Engineer: The target is a regulatory protein from Pseudonocardiaceae: MRLLIDTSRVQFQVSKVGPKTDQNGVQRMERNTNVPMWSVQLVAMDDSGAEVINVTVTAPQPPKVDVGTSVNAVELQAIPWAQNGKNGVAYRASEIKQVTASKSSSSAASS

The starting nanobody, numbered sequentially along its chain: EVQLVESGGRLVRTGGSLRLSCAASGFTITSASVGWFRQAPGKEREVVAAIRPRIGLKWHADFVKGRFTISRDNAKNTVYLQMNSLKPEDTAVYYCAASRSKPITSESQVTYWGQGTQVTVSS

Predicted structure:
Amino acid sequence: MRLLIDTSRVQFQVSKVGPKTDQNGVQRMERNTNVPMWSVQLVAMDDSGAEVINVTVTAPQPPKVDVGTSVNAVELQAIPWAQNGKNGVAYRASEIKQVTASKSSSSAASS
Amino acid sequence: EVQLVESGGRLVRTGGSLRLSCAASGFTITSASVGWFRQAPGKEREVVAAIRPRIGLKWHADFVKGRFTISRDNAKNTVYLQMNSLKPEDTAVYYCAASRSKPITSESQVTYWGQGTQVTVSS
């Protein structure tokens, strides 16, 4: 079962981007497609405050987003998991795209 | 004492719309994950939609995509489920649910249940 997230009232900013790795530090690959998996840490914000979520994206290249920029998470999903009596939620998106990205100063704006 | 009181369940025709309400007391709805489950006769209770605590990230089960929308009104401490394009398969008892600090994706995470409200969709 997939749980589809409505992001219409939530803003996201990137706080970290990198490969999604296993316990040995090796980048994980999507099982069916063998495409690399990336972890994008987002600060999610609305009228109630802010929280950090880690979103997995499967893509041949790392998402082209800068730390500190606003982004949209395309087709964001909540993936429930349960193992050994424990449960939790993983987050996945098909893509993470910068919102209204300015060309005026990409490096300086991200600092 | 936490209470969740559902209202709005009734008989509607296929293709019709219905809005369920859940009035919460004993906690602030932004401090908890709140959501809707349903249970059809002879089936397990399943998540329909939920809102994460604190920030208003919300999700819907794939089988209701585009038809049902969860929302909350923080000033009224109330959660809603707008149900459009209803099908006979949507016939169930609908339950409001809350979890103190964990996002709701299954009934195992629920701390408090409402009494349920019956939704019946006729041909």

All structures here are modelled, so every effect on binding is a prediction rather than a measurement.

The binder's Ile55, in CDR2, rests against the target's Ala44, Asp46, Gly49, Ala50 and Glu51. Does Ile55→Leu enhance binding?

Analyst: No, it reduces predicted binding, and no reliable pose emerges. Leucine is as large as isoleucine and similarly hydrophobic, so the branching pattern probably matters.

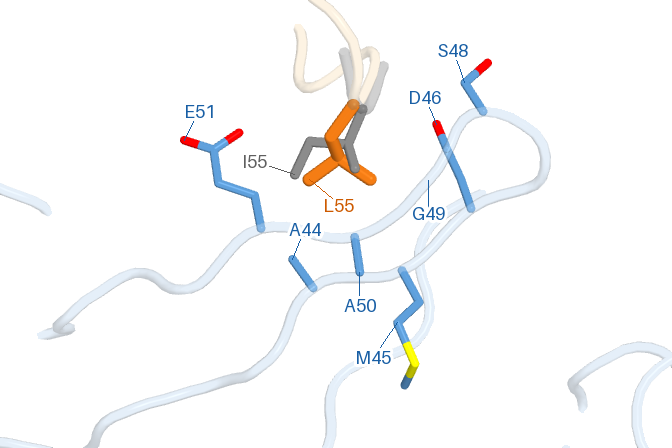
Ile55→Leu near target Ala44, Asp46 and Glu51, with the old side chain gray, the new one orange and target residues blue. Here and below, any dashes link polar atoms that lie close in one sampled model; some don't hold up in repeat predictions, and the text doesn't count them.

Engineer: Thr105, in CDR3, touches the target's Leu3 and Pro80. Is Thr105→Trp a gain or a loss?

Analyst: A predicted loss. The binder's placement becomes uncertain, perhaps because the indole ring is too bulky for this patch.

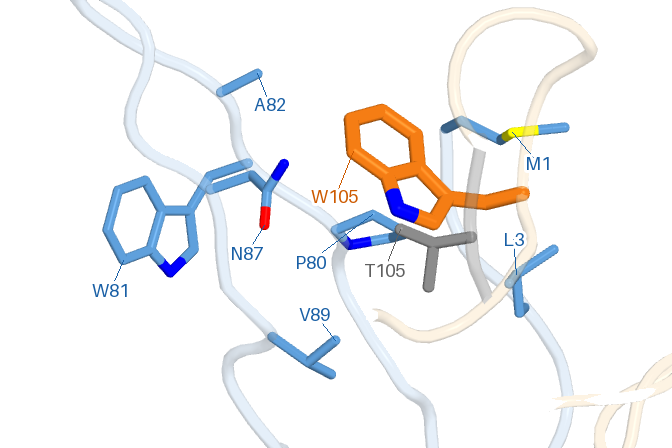
Thr105→Trp near target Leu3, Pro80 and Val89.

Engineer: Arg52, in CDR2, forms a salt bridge with target Glu51 and a hydrogen bond to target Tyr91. Does Arg52→Leu make the binder less sticky?

Analyst: Yes, less sticky in the prediction, with no dependable pose. Leucine can form neither interaction, which may explain the loss.

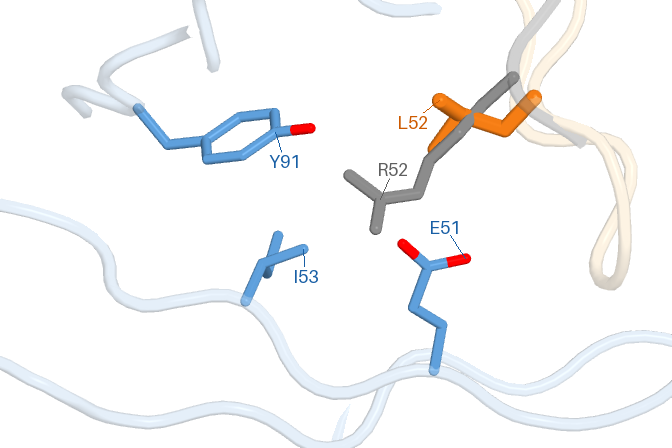
Arg52→Leu near target Glu51, Ile53 and Tyr91.

Engineer: Arg52 and Ile55 both contact the target's Glu51. After Arg52→Gln/Ile55→His, does the binder attach better?

Analyst: No, it is expected to attach less well, and its position is unclear. Glutamine lacks the positive charge and histidine brings a polar ring, so either could be responsible.

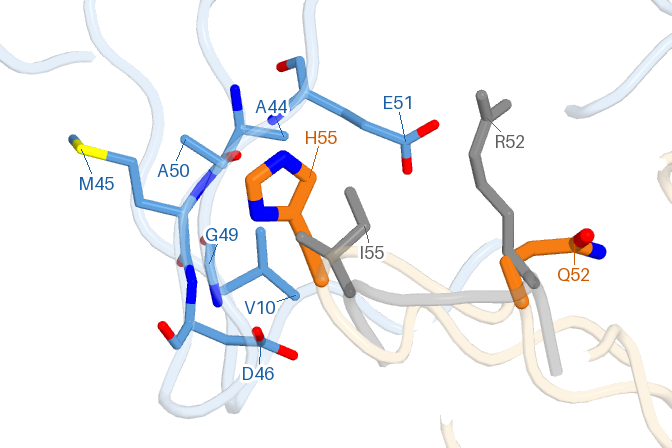
Arg52→Gln/Ile55→His laid onto the parent's pose, near target Ala44, Asp46 and Glu51.

Engineer: Lys58, in CDR2, lies against the target's Asp6, and their backbones share a hydrogen bond. How does Lys58→Arg affect the bound state?

Analyst: The modelled bound state is stabilised, and this design becomes the parent sequence. Arginine keeps both Asp6 contacts, though it sits near the target's similarly charged Arg9. Elsewhere, binder Leu57 now meets target Ile53, and binder Lys102 meets target Asn87. The local contacts don't explain the gain, but this added packing might.

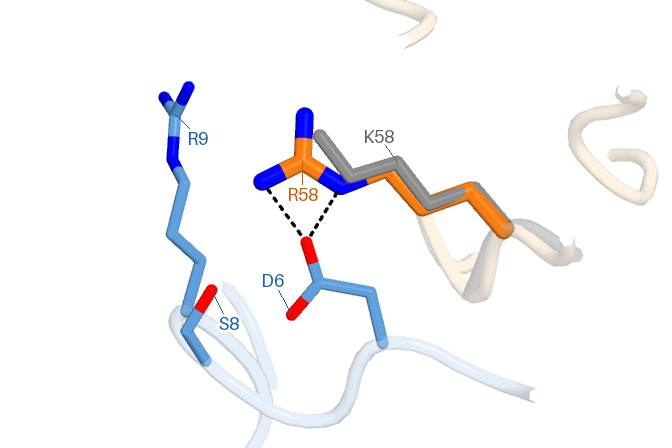
Lys58→Arg near target Asp6, Ser8 and Arg9.

Engineer: Ile55 covers the target patch around Ala44, while Lys102, in CDR3, touches and hydrogen-bonds to target Asn87. What is the effect of Ile55→Thr/Lys102→Arg?

Analyst: Negative in the prediction, and strongly so. No trustworthy pose remains. Threonine offers less nonpolar surface and arginine may suit Asn87 poorly, but their effects can't be separated.

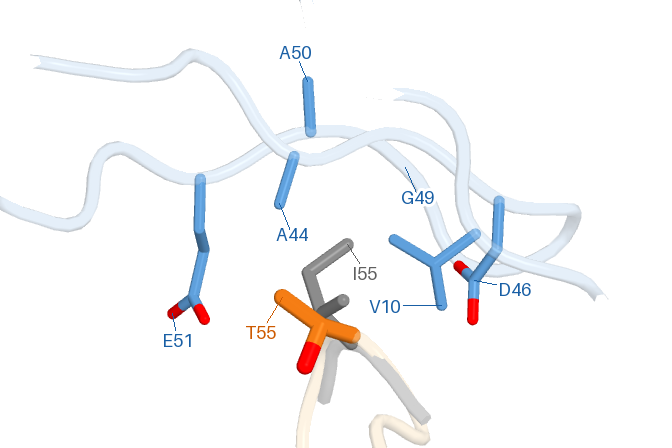
Ile55→Thr laid onto the parent's pose, near target Ala44, Asp46 and Glu51.

Engineer: Next to Ile55 and its patch, Gly56 makes a backbone hydrogen bond to the target's Asp46. Does Ile55→Phe/Gly56→Leu enhance binding?

Analyst: No, computed binding falls. Phe55 touches only target Glu51, and Leu56 leans on Asp46 without the hydrogen bond. The reduced packing, the missing bond or both could account for it.

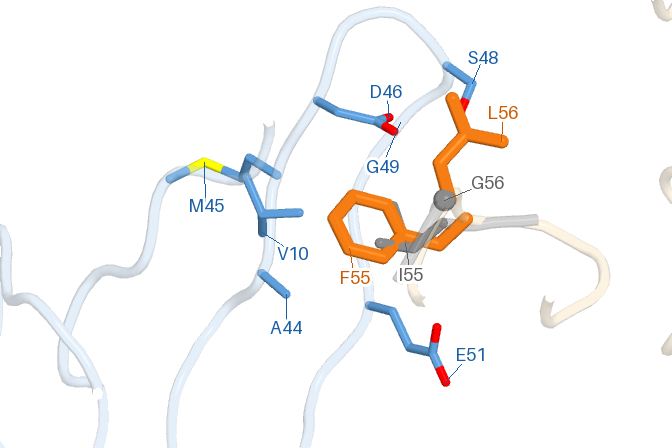
Ile55→Phe/Gly56→Leu near target Ala44, Asp46 and Glu51.

Engineer: Arg54, in CDR2, makes a backbone hydrogen bond to target Ser48 and a salt bridge with target Glu51. Thr105 now touches target Leu3, Pro80 and Val89. Is Arg54→Glu/Thr105→Arg a gain or a loss?

Analyst: A large predicted loss, without a credible pose. Glutamate may repel Glu51, while arginine brings bulk and charge to a nonpolar patch. Neither substitution is isolated here.

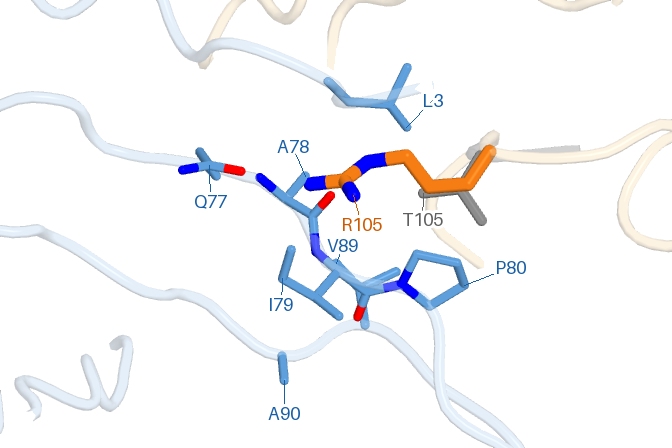
Thr105→Arg laid onto the parent's pose, near target Leu3, Pro80 and Val89.

Engineer: Leu57, in CDR2, nestles against the target's Val10 and Ile53. With Leu57→Val, is the binder less sticky?

Analyst: Yes, it is predicted to be far less sticky, with no clear placement. Valine is probably too short to reach this hydrophobic surface.

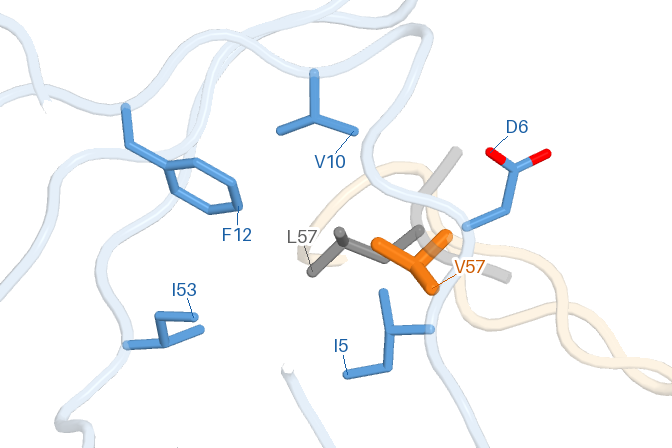
Leu57→Val near target Ile5, Val10 and Ile53.

Engineer: Thr105 sits against target Leu3, Pro80 and Val89. After Thr105→Leu, does the binder attach better?

Analyst: No, its modelled attachment is much poorer, and the contacts are unresolved. Leucine matches the patch's nonpolar character, so size is the likelier problem.

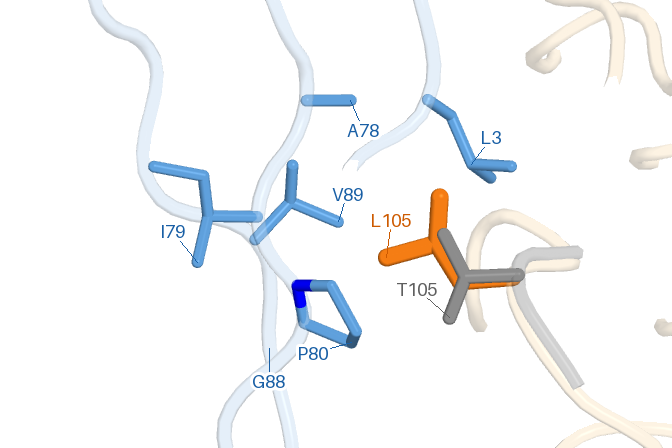
Thr105→Leu near target Leu3, Pro80 and Val89.

Engineer: Arg52 bonds to target Glu51 and Tyr91, while Thr105 faces the target's Pro80 patch. How does Arg52→Ser/Thr105→Ile affect the bound state?

Analyst: The computed bound state is greatly destabilised, with no settled pose. Serine cannot make the salt bridge and isoleucine may crowd the patch, so both could contribute.

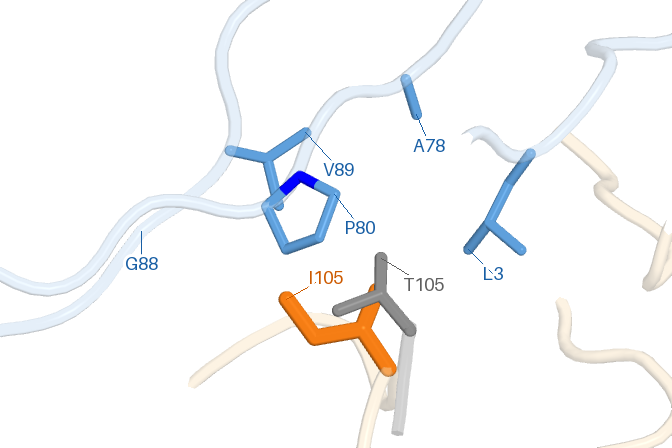
Thr105→Ile near target Leu3, Pro80 and Val89.

Engineer: Pro53, in CDR2, only grazes target Glu51, and Thr105 has the same neighbours as before. What is the effect of Pro53→Ala/Thr105→Ile?

Analyst: The predicted effect is negative, and the pose is uncertain. Removing proline may loosen the loop, or isoleucine may again be too large.

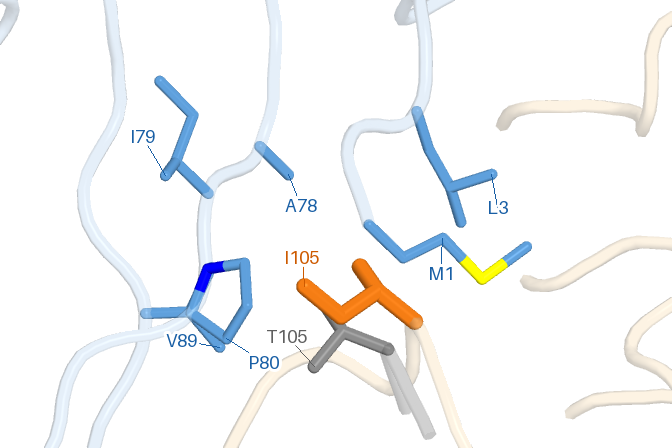
Thr105→Ile near target Leu3, Ala78 and Pro80.

Engineer: Ile55 still spans target Ala44, Asp46 and Gly49 through Glu51. Does Ile55→Tyr enhance binding?

Analyst: No, it lowers expected binding and gives no reliable placement. A long aromatic side chain probably fits this surface less well than isoleucine's particular shape.

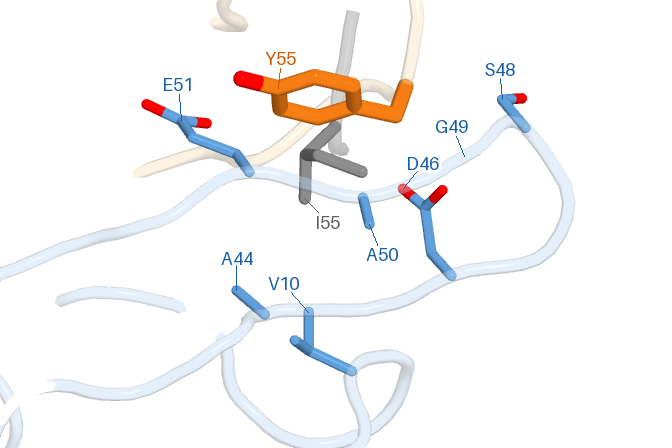
Ile55→Tyr near target Ala44, Asp46 and Glu51.

Engineer: At the contact with target Leu3, Pro80 and Val89, is Thr105→Ala a gain or a loss?

Analyst: A large predicted gain, and it joins Arg58 in the parent sequence. Alanine keeps Pro80 and Val89 but gives up Leu3. Binder Val47 now reaches target Leu3, Arg58 lies against target Arg9, and Leu57 gains target Ile5 while losing Ile53. Binder Lys102 loses its packing against Asn87. A smaller side chain may let the binder settle more snugly, consistent with the losses for larger ones.

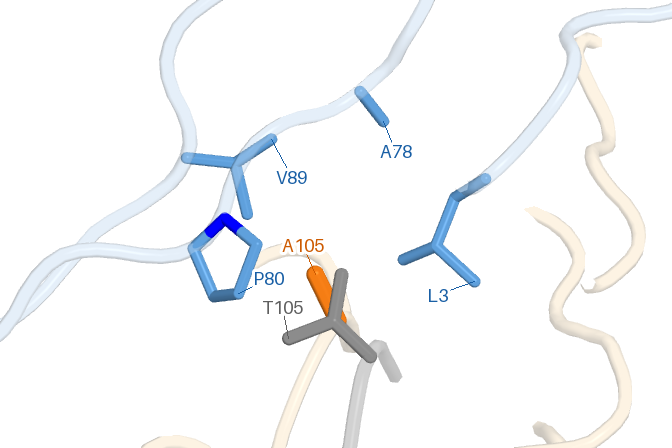
Thr105→Ala near target Leu3, Pro80 and Val89.

Engineer: Ile29 and Val34, in CDR1, make no lasting contact with the target. Does Ile29→Val/Val34→Met make the binder less sticky?

Analyst: No, it is predicted to become stickier, and both substitutions enter the parent sequence. Neither new residue steadily touches the target. Binder Gln109 gains contact with target Val89, while Arg52 loses its hydrogen bond to target Tyr91. These contacts don't clearly explain the gain, which may reflect internal repacking by either substitution.

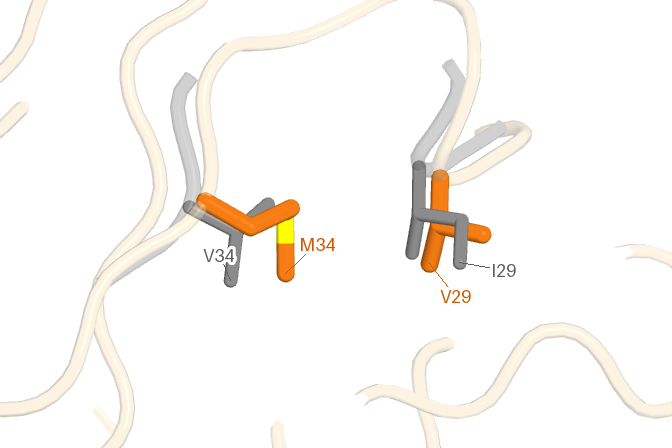
Ile29→Val/Val34→Met, with no target residue close enough to draw.

Engineer: Ala105 rests on target Pro80 and Val89. After Ala105→Ile, does the binder attach better?

Analyst: No, it is expected to attach far less well, with no convincing pose. Isoleucine is the only change here, strengthening the inference that space is tight.

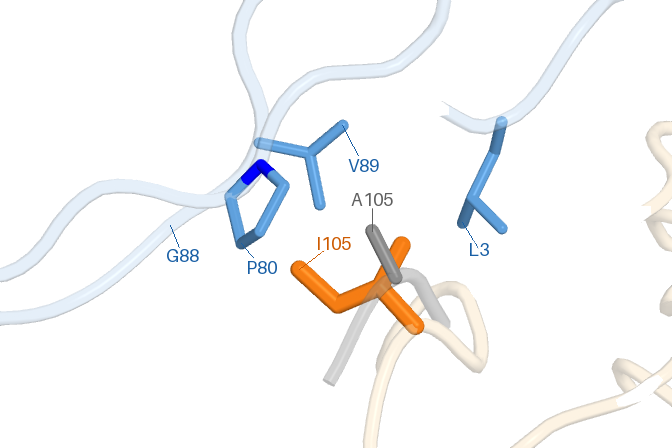
Ala105→Ile near target Leu3, Pro80 and Val89.

Engineer: Which design ranks highest overall?

Analyst: The one carrying Ile29→Val/Val34→Met/Lys58→Arg/Thr105→Ala. Its interface is confidently modelled, and its predicted binding is far better than the starting design's.

Its sequence: EVQLVESGGRLVRTGGSLRLSCAASGFTVTSASMGWFRQAPGKEREVVAAIRPRIGLRWHADFVKGRFTISRDNAKNTVYLQMNSLKPEDTAVYYCAASRSKPIASESQVTYWGQGTQVTVSS

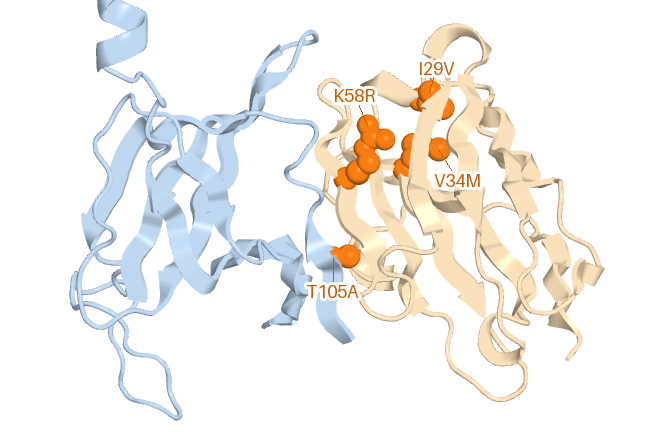
The final complex, with the target pale blue, the binder pale orange and side chains that differ from the start as orange spheres.

Engineer: What does this target want from a binder?

Analyst: The predictions favor backbone pairing along the target's N-terminal stretch: binder Arg58, His60 and Asp62 with target Asp6, Leu4 and Arg2, respectively. Binder Val47 and Trp59 add hydrophobic packing nearby, though neither is varied here.

In CDR2, they favor Arg52 opposite target Glu51, isoleucine's shape at 55, leucine's reach at 57 and arginine over lysine at 58. In CDR3, they favor a small alanine at 105 against target Pro80 and Val89, with polar neighbours bonding to target Asn87. Val29 and Met34 are favored as a pair, probably indirectly.

They argue against removing the charge at 52, reshaping 55, shortening 57 or adding bulk at 105, even when that bulk is hydrophobic.